# A Minibinder Against a Tail Assembly Chaperone

The binder covers a largely helical surface on a tail assembly chaperone from *Faecalibaculum rodentium*. Two target helices present small and nonpolar side chains interspersed with charges, and a pair of strands lies alongside. Nothing here comes from experiment: all structures and binding effects are computational predictions.

Target sequence: MELIINEHPYNFRFGVGFLKDIQGRYKETSGNLTVQIPAGFKYQLAGMLDGDITALADILLTANKTETKRITPTELYGYLDDENTDIDVLVAEVVDFLSRANACKSLTKQVLEGIEKAKEEAKRYEEMKANKN

Starting binder, three helices in 74 residues: SKEELMAKLAVLLLASEKLQAKLKKKGKKPEVPVFSLRGFVRLQEAIKNGIDEEKVEKIIDEKMEEVKAELAAQ

The two are predicted to dock like this:
Amino acid sequence: MELIINEHPYNFRFGVGFLKDIQGRYKETSGNLTVQIPAGFKYQLAGMLDGDITALADILLTANKTETKRITPTELYGYLDDENTDIDVLVAEVVDFLSRANACKSLTKQVLEGIEKAKEEAKRYEEMKANKN
Amino acid sequence: SKEELMAKLAVLLLASEKLQAKLKKKGKKPEVPVFSLRGFVRLQEAIKNGIDEEKVEKIIDEKMEEVKAELAAQ
């Protein structure tokens, strides 16, 4: 994946190095729940889909770390803050690359399909409860 | 059971989406949703691994009541 930021091309690779790095960053349990997410990837992907721009930033910075030309956090944050940057388009592009990358596509599929499957199951469950009445 | 917890979690996710769509339609969408996709992923992993099932059910039930209350207020 390539982005032109401040007239410089930067590459973002969603490979094994990216996955290993972001997986190792699971940090905290939520307040009422002590769950260790073994892969920080699913957590940050969910955050990006929630619209948390800091999750998008972490995914991009992590994917750039394996590349020859490194972007600074300051440069990336400035790009994301820019009113001309379409965040929704950028998120869609990142999801597309994650869905096709050999290292990430299985975990990405689990998150995206898990959400859709849950919605289908919820509809079926509510129909069953309505019929019992 | 894991199946019952998954079903409850799925219903919560759907209810949260309905709430968010309704709030967006009224121009009131909060920056932090009552129940997020991050919350969904965490609880789903806990259920799959059989971790703290009683706490998980309590959290799901509490969040469901919050979502229902917000839907009724709209």
């Amino acid at each position: 994946m390539e982005l032109i930021i401040n007239e410089h091309p930067y590459n973002f690779r969603f490979g094994v190095g990216f996955l290993k790095d972001i997986q190792g960053r699971y940090k905290e349990t939520s307040g009422n729940l002590t769950v260790q997410i073994p892969a920080g990837f699913k957590y940050q992907l969910a955050g990006m889909l929630d619209g948390d721009i800091t999750a998008l930033a972490d995914i991009l910075l992590t994917a750039n770390k394996t590349e020859t030309k490194r972007i600074t956090p300051t440069e990336l944050y400035g790009y994301l803050d820019d009113e001309n940057t379409d965040i929704d388009v950028l998120v869609a592009e990142v999801v597309d690359f994650l869905s096709r990358a050999n290292a990430c596509k299985s975990l990405t599929k689990q998150v995206l399909e898990g959400i859709e499957k849950a919605k289908e199951e919820a509809k079926r469950y509510e129909e069953m409860k309505a019929n019992k009445n | 059971s894991k199946e019952e917890l998954m079903a409850k979690l799925a219903v919560l996710l759907l209810a949260s989406e309905k709430l968010q769509a309704k709030l967006k339609k009224k121009g009131k969408k909060p920056e932090v949703p009552v129940f997020s996709l991050r919350g969904f992923v965490r609880l789903q992993e806990a259920i799959k691994n059989g971790i703290d099932e009683e706490k998980v059910e309590k959290i799901i039930d509490e969040k469901m009541e919050e979502v229902k209350a917000e839907l009724a207020a709209q």

Each candidate is compared with the parent sequence, the best design up to that point. Substitutions always refer to the binder.

## The second helix and its neighbors

The first candidate is F40L/E45K/V56P. The binder's Phe40 lies against target Gly114, Ile115 and Ala118, its Glu45 forms a salt bridge with target Lys42, and its Val56 grazes target Leu33. The predicted effect is unfavorable. Leu40 retains target Ile115 and Ala118, but the salt bridge disappears. A lysine near the target's lysine, or a proline within the third helix, could be responsible; the effects cannot be separated.

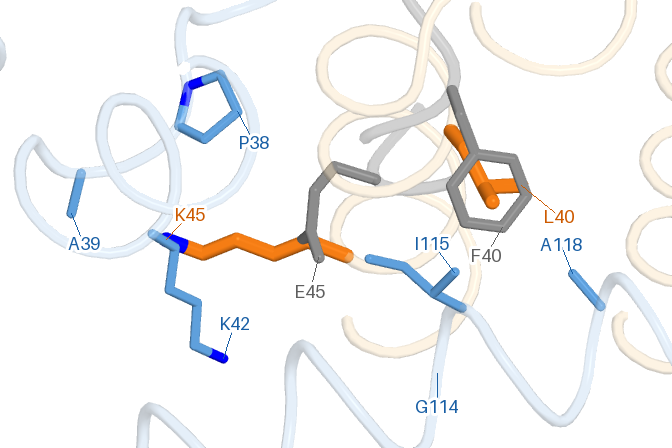
F40L and E45K near target Lys42, Gly114, Ile115 and Ala118, with old side chains gray, new ones orange and target residues blue. In every panel, a dashed line is a polar contact in that particular model; some don't hold up in repeat predictions, and the text doesn't count them.

R42A shortens a binder arginine resting on Ile37 in a target strand. Following this substitution, the modelled complex shows essentially unchanged binding, and the parent stays. The binder shifts, bringing Ala42 against target Tyr26, which suggests that this edge can accommodate different arrangements.

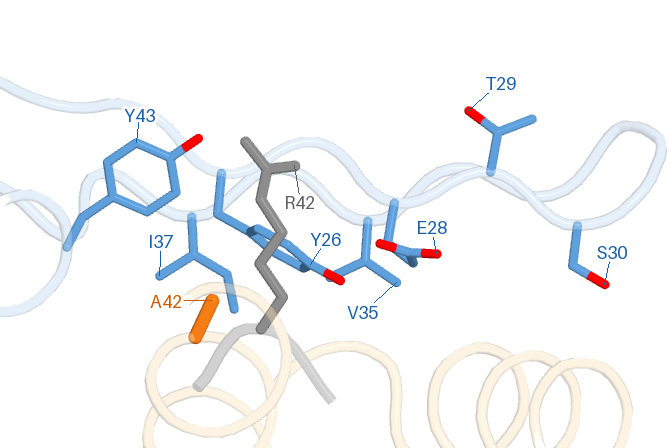
R42A beside target Tyr26, Ile37 and Tyr43.

## Nonpolar contacts around target Ile115

L13N replaces a leucine of the binder's first helix that leans on target Ile115. Per the model, it probably lowers affinity. No reliable binding geometry emerges, so new contacts cannot be assigned. A short polar amide is plausibly a poor partner for isoleucine, and asparagine also favors helices less than leucine does.

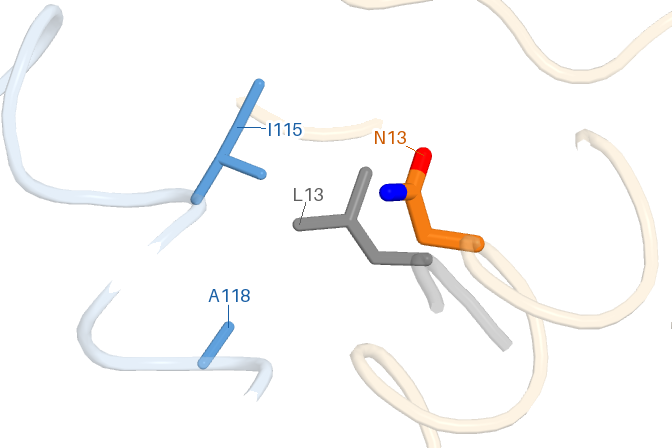
L13N near target Ile115 and Ala118.

Next comes K18D/L37M/R42V. Binder Lys18 skims target Glu126, and binder Arg42 meets target Ile37. The binder's Leu37 nestles among target Ala46, Leu49, Asp50 and Ile115, with a backbone hydrogen bond to Asp50. The combination is predicted to be strongly unfavorable, and the binder's placement becomes uncertain. Disturbing the well-surrounded leucine is one possible cause, although no substitution is isolated.

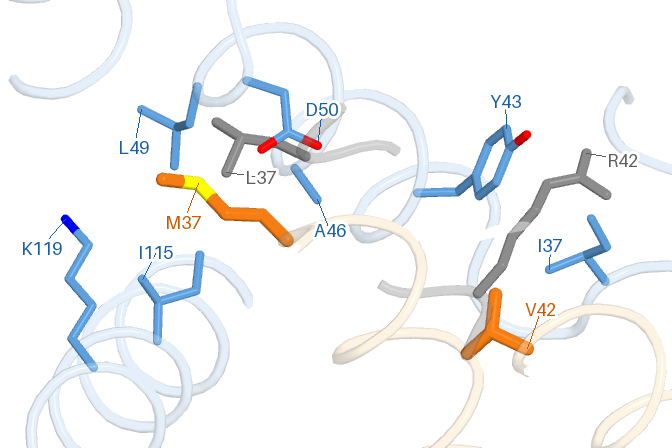
L37M and R42V among target Ile37, Ala46, Leu49, Asp50 and Ile115.

L14P/L37K/R38M alters that leucine together with binder Leu14, which covers target Ala122 and Lys123, and binder Arg38. The arginine runs along target Tyr43, Ala46 and Gly47, hydrogen-bonds to Gln44 and the Tyr43 backbone, and pairs with Asp52; its own backbone bonds to target Asp50. With these changes, computed binding is impaired and no dependable pose is found. Proline may disrupt the first helix, while lysine brings charge into a mostly nonpolar site.

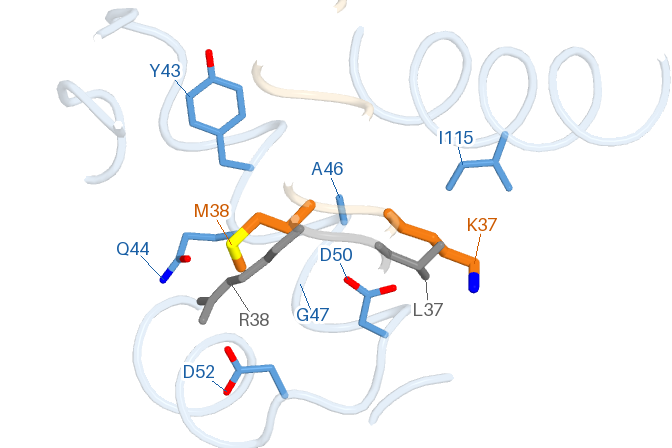
R38M and L37K near target Tyr43, Gln44, Asp50, Asp52 and Ile115.

## The first helix

L13W enlarges the binder side chain facing target Ile115. The model indicates a probable loss of affinity. Trp13 reaches target Ala118 as well as Ile115, but binder Glu17 loses its salt bridge to target Lys119, and binder Leu37 no longer packs against target Asp50. The bulky ring may unsettle its neighbors, so added nonpolar surface need not mean a better fit.

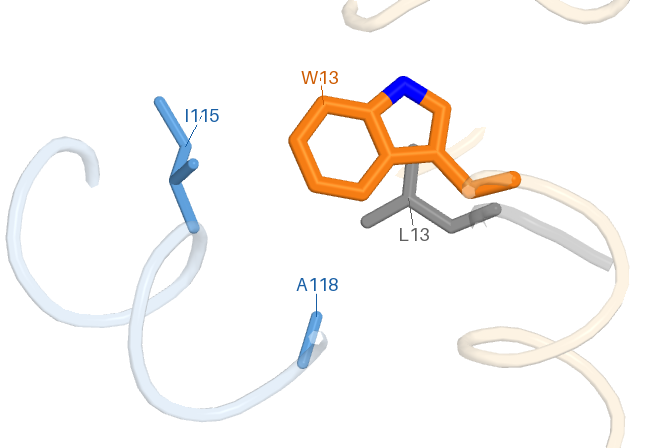
L13W against target Ile115 and Ala118.

E17Q removes the charge from the binder glutamate paired with target Lys119. It has no appreciable predicted effect, and the parent is retained. Gln17 hydrogen-bonds to the same lysine, suggesting that a neutral polar partner serves about as well as a charged one.

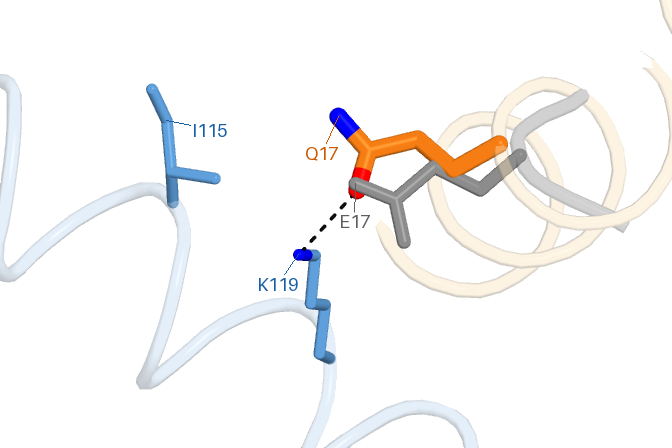
E17Q beside target Lys119 and Ile115.

A10S adds a hydroxyl to a binder alanine sitting against target Ala118 and Ala122. After this substitution, the complex shows improved computed binding, and the candidate becomes the parent sequence. Ser10 touches only Ala118, and binder Ala7 loses its hold on target Tyr125. No new hydrogen bond to the target appears, and the contacts do not explain the gain.

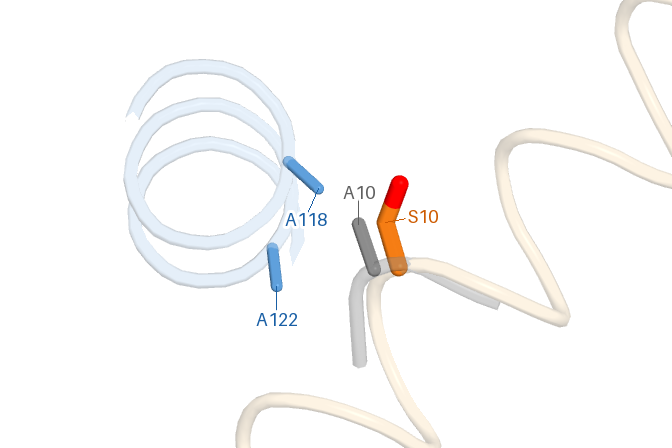
A10S facing target Ala118 and Ala122.

## The rim of the interface

In A7L/S36G/R42N, binder Ala7 starts without a stable contact, Ser36 in the binder's loop brushes target Asp50, and binder Arg42 now rests on target Tyr43. Per the model, the trio probably boosts affinity, and all three are carried forward. Leu7 reaches target Tyr125, Gly36 still only brushes Asp50, and Asn42 meets both Ile37 and Tyr43 of the target. Extra packing at opposite ends of the interface is a reasonable explanation, but credit belongs to the set.

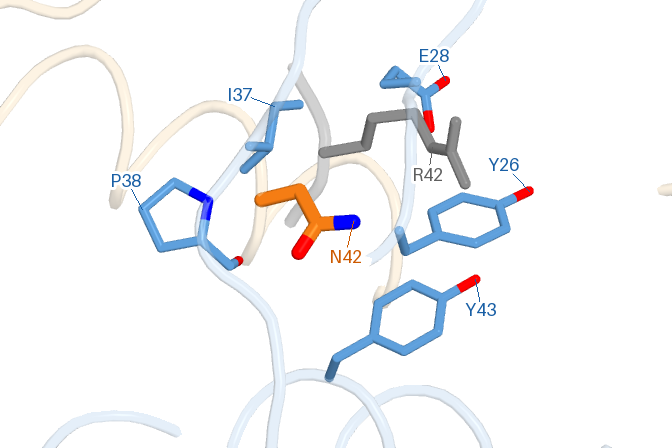
R42N near target Tyr26, Glu28, Ile37 and Tyr43.

K58I changes a lysine in the binder's third helix that has no persistent target contact. The predicted effect is neutral, so the parent stands. Ile58 also fails to engage the target, and its hydrophobic surface presumably has little to contribute without a partner.

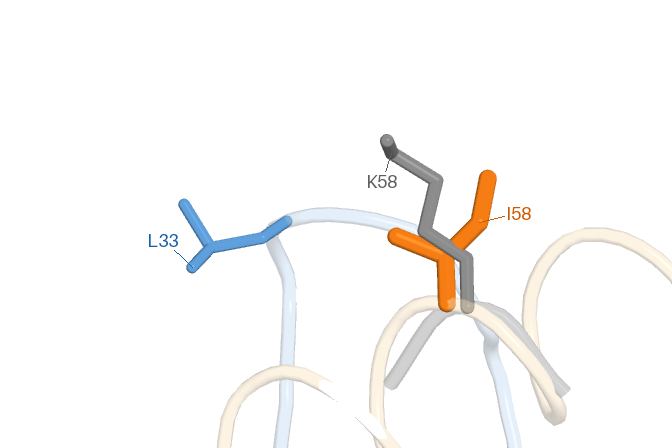
K58I in the vicinity of target Leu33.

## The face of the second helix

F40I replaces the binder's aromatic ring over target Gly114, Ile115 and Ala118. Following the change, modelled binding is impaired. Ile40 makes only a glancing contact with Ala118. Isoleucine branches close to the backbone, which may keep it from extending across this patch even though it is suitably nonpolar.

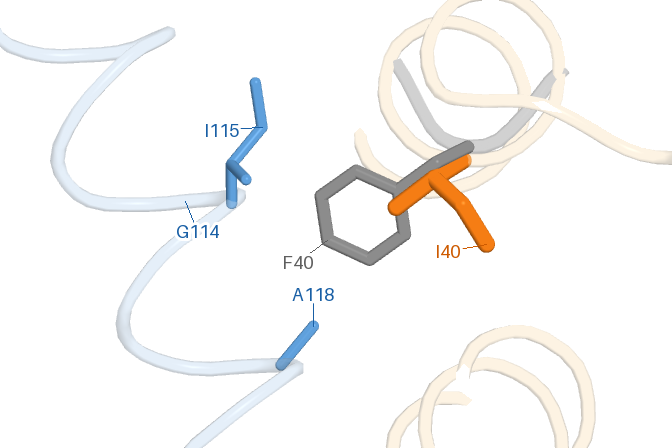
F40I opposite target Gly114, Ile115 and Ala118.

E45S removes the binder carboxylate paired with target Lys42. The model suggests that affinity is probably unaltered, and the substitution is not kept. Ser45 touches target Ile37, while binder Lys48 no longer lies close to the like charge of target Lys42. Either the salt bridge is worth little, or these changes offset its loss.

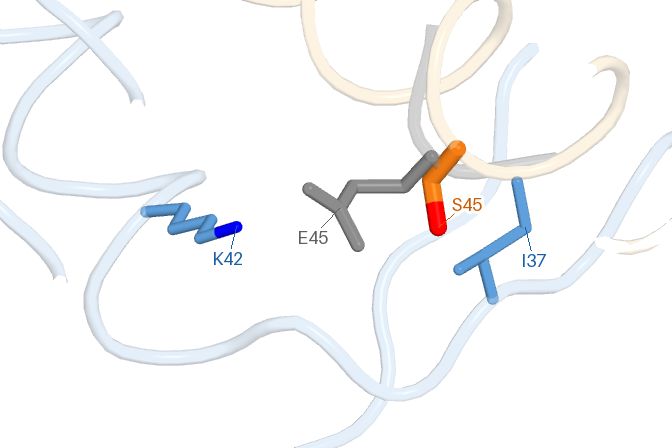
E45S near target Ile37 and Lys42.

R38N shortens the binder arginine that contacts target Tyr43, Gln44, Gly47, Asp50 and Asp52. It is predicted to make little difference, leaving the parent in place. Asn38 keeps only Tyr43, through packing and a hydrogen bond, while binder Asn42 and Leu43 pick up target Glu28. These contacts may compensate; an extensive polar network is not necessarily indispensable.

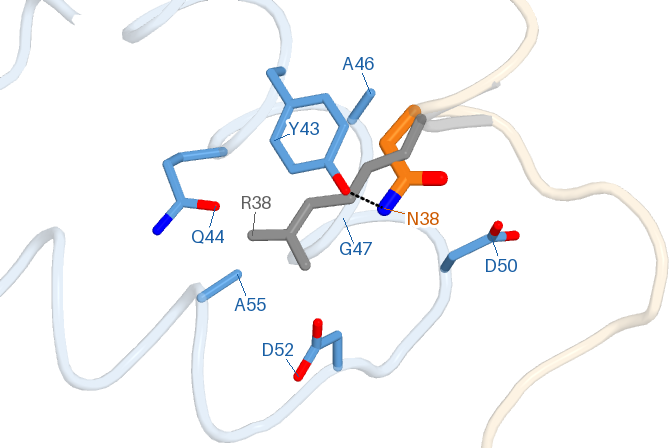
R38N among target Tyr43, Gln44, Asp50 and Asp52.

## The two target helices

S10E/L14I/K63Q changes binder Ser10, against target Ala118; binder Leu14, against target Ala122 and Lys123; and binder Lys63, which has no steady partner. With this combination, the complex shows severely impaired binding in the model. Glu10 crowds the like charge of target Glu121, Ile14 contacts target Lys119 and Ala122, and Gln63 remains unengaged. Repulsion is a likely contributor, though altered packing at position 14 may share the blame.

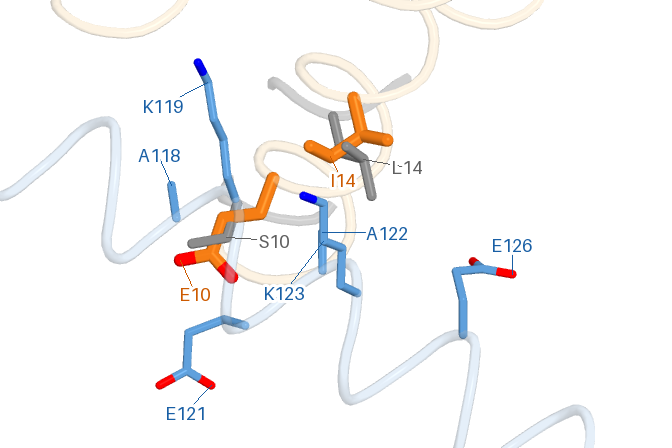
S10E and L14I along target Ala118, Lys119, Glu121 and Ala122.

S10A/L37K/R38E restores the binder alanine opposite target Ala118, replaces the leucine held by target Ala46, Leu49, Asp50 and Ile115, and reverses the charge facing target Asp52. Per the model, affinity probably falls steeply. Ala10 keeps its contact, but Lys37 loses target Ala46 and approaches target Lys119, while Glu38 sits near target Asp52. Both new charges meet their own kind, which may cost much more than simply removing a salt bridge.

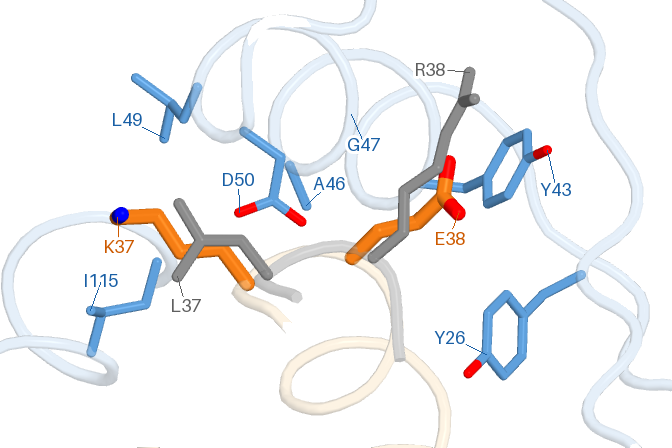
R38E and L37K near target Tyr43, Ala46, Leu49, Asp50 and Ile115.

L13Q/L37E/Q44R involves binder Leu13, now resting on target Lys119; binder Leu37, in its site between target Ala46 and Ile115; and binder Gln44, at the fringe of target Gly114. The prediction is strongly unfavorable, with no trustworthy placement of the binder. Both leucines give way to polar residues, and the glutamate could be repelled by target Asp50, but individual contributions remain unresolved.

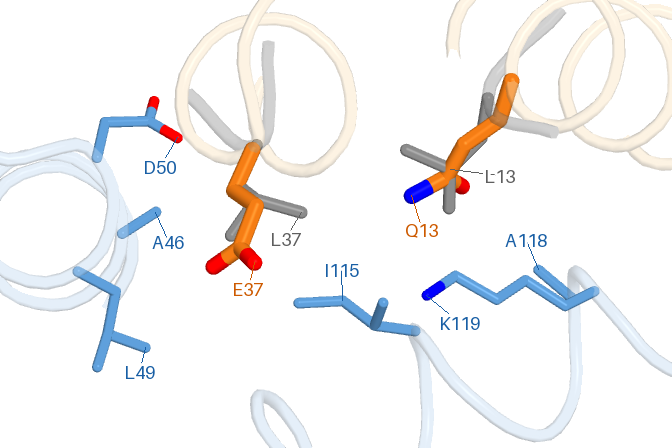
L37E and L13Q near target Leu49, Asp50, Ile115 and Lys119.

F40L, now on its own, replaces the binder phenylalanine covering target Gly114, Ile115 and Ala118. Following the substitution, predicted binding improves, and the candidate is adopted. Leu40 keeps Ile115 and Ala118, while binder Val41 gains target Val111 and Ile115. Leucine branches farther out than isoleucine and is smaller than phenylalanine, so it may reach the patch while letting its neighbor settle closer. The first candidate's decline therefore probably arose from its other substitutions, although the parent also differed.

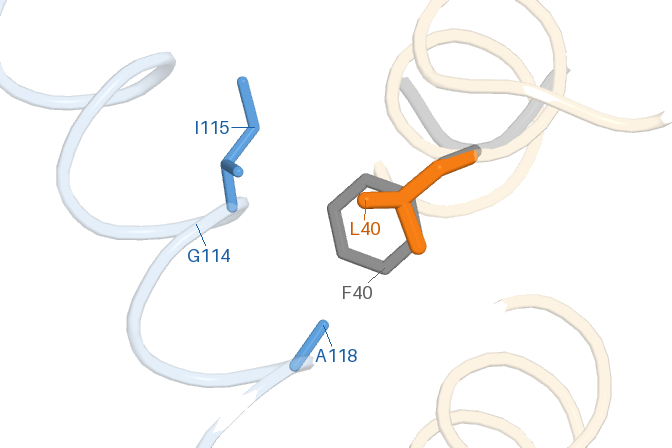
F40L against target Gly114, Ile115 and Ala118.

## The assembled interface

The best design overall carries A7L/A10S/S36G/F40L/R42N. Its predicted binding is far better than that of the starting binder, and its interface is modelled with confidence.

Final sequence: SKEELMLKLSVLLLASEKLQAKLKKKGKKPEVPVFGLRGLVNLQEAIKNGIDEEKVEKIIDEKMEEVKAELAAQ

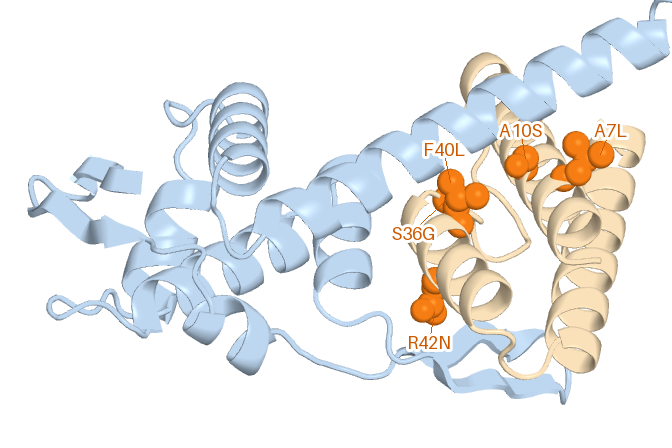
The final complex, with the target pale blue, the binder pale orange and side chains that differ from the start as orange spheres.

The predictions favor a nonpolar center around target Ala46, Ile115 and Ala118, supplied by binder Leu37, Leu40 and Val41. At position 40, leucine outperforms phenylalanine, and isoleucine does worse than either. Every candidate replacing Leu37 fares poorly, though always with other substitutions present.

On the binder's first helix, the model prefers leucine to asparagine or tryptophan at position 13, and serine to alanine at position 10. Binder Leu14 covers target Ala122. Leu7, against target Tyr125, is favored as part of a set with Gly36 and Asn42, the last of which hydrogen-bonds to target Glu28 and the Tyr26 backbone in the final model.

The salt bridges from binder positions 17, 38 and 45 can each be traded for a neutral polar residue at little predicted cost. The combinations to avoid are those that put proline inside a helix, charge at position 37, or like charges beside target Lys42, Asp52 or Glu121.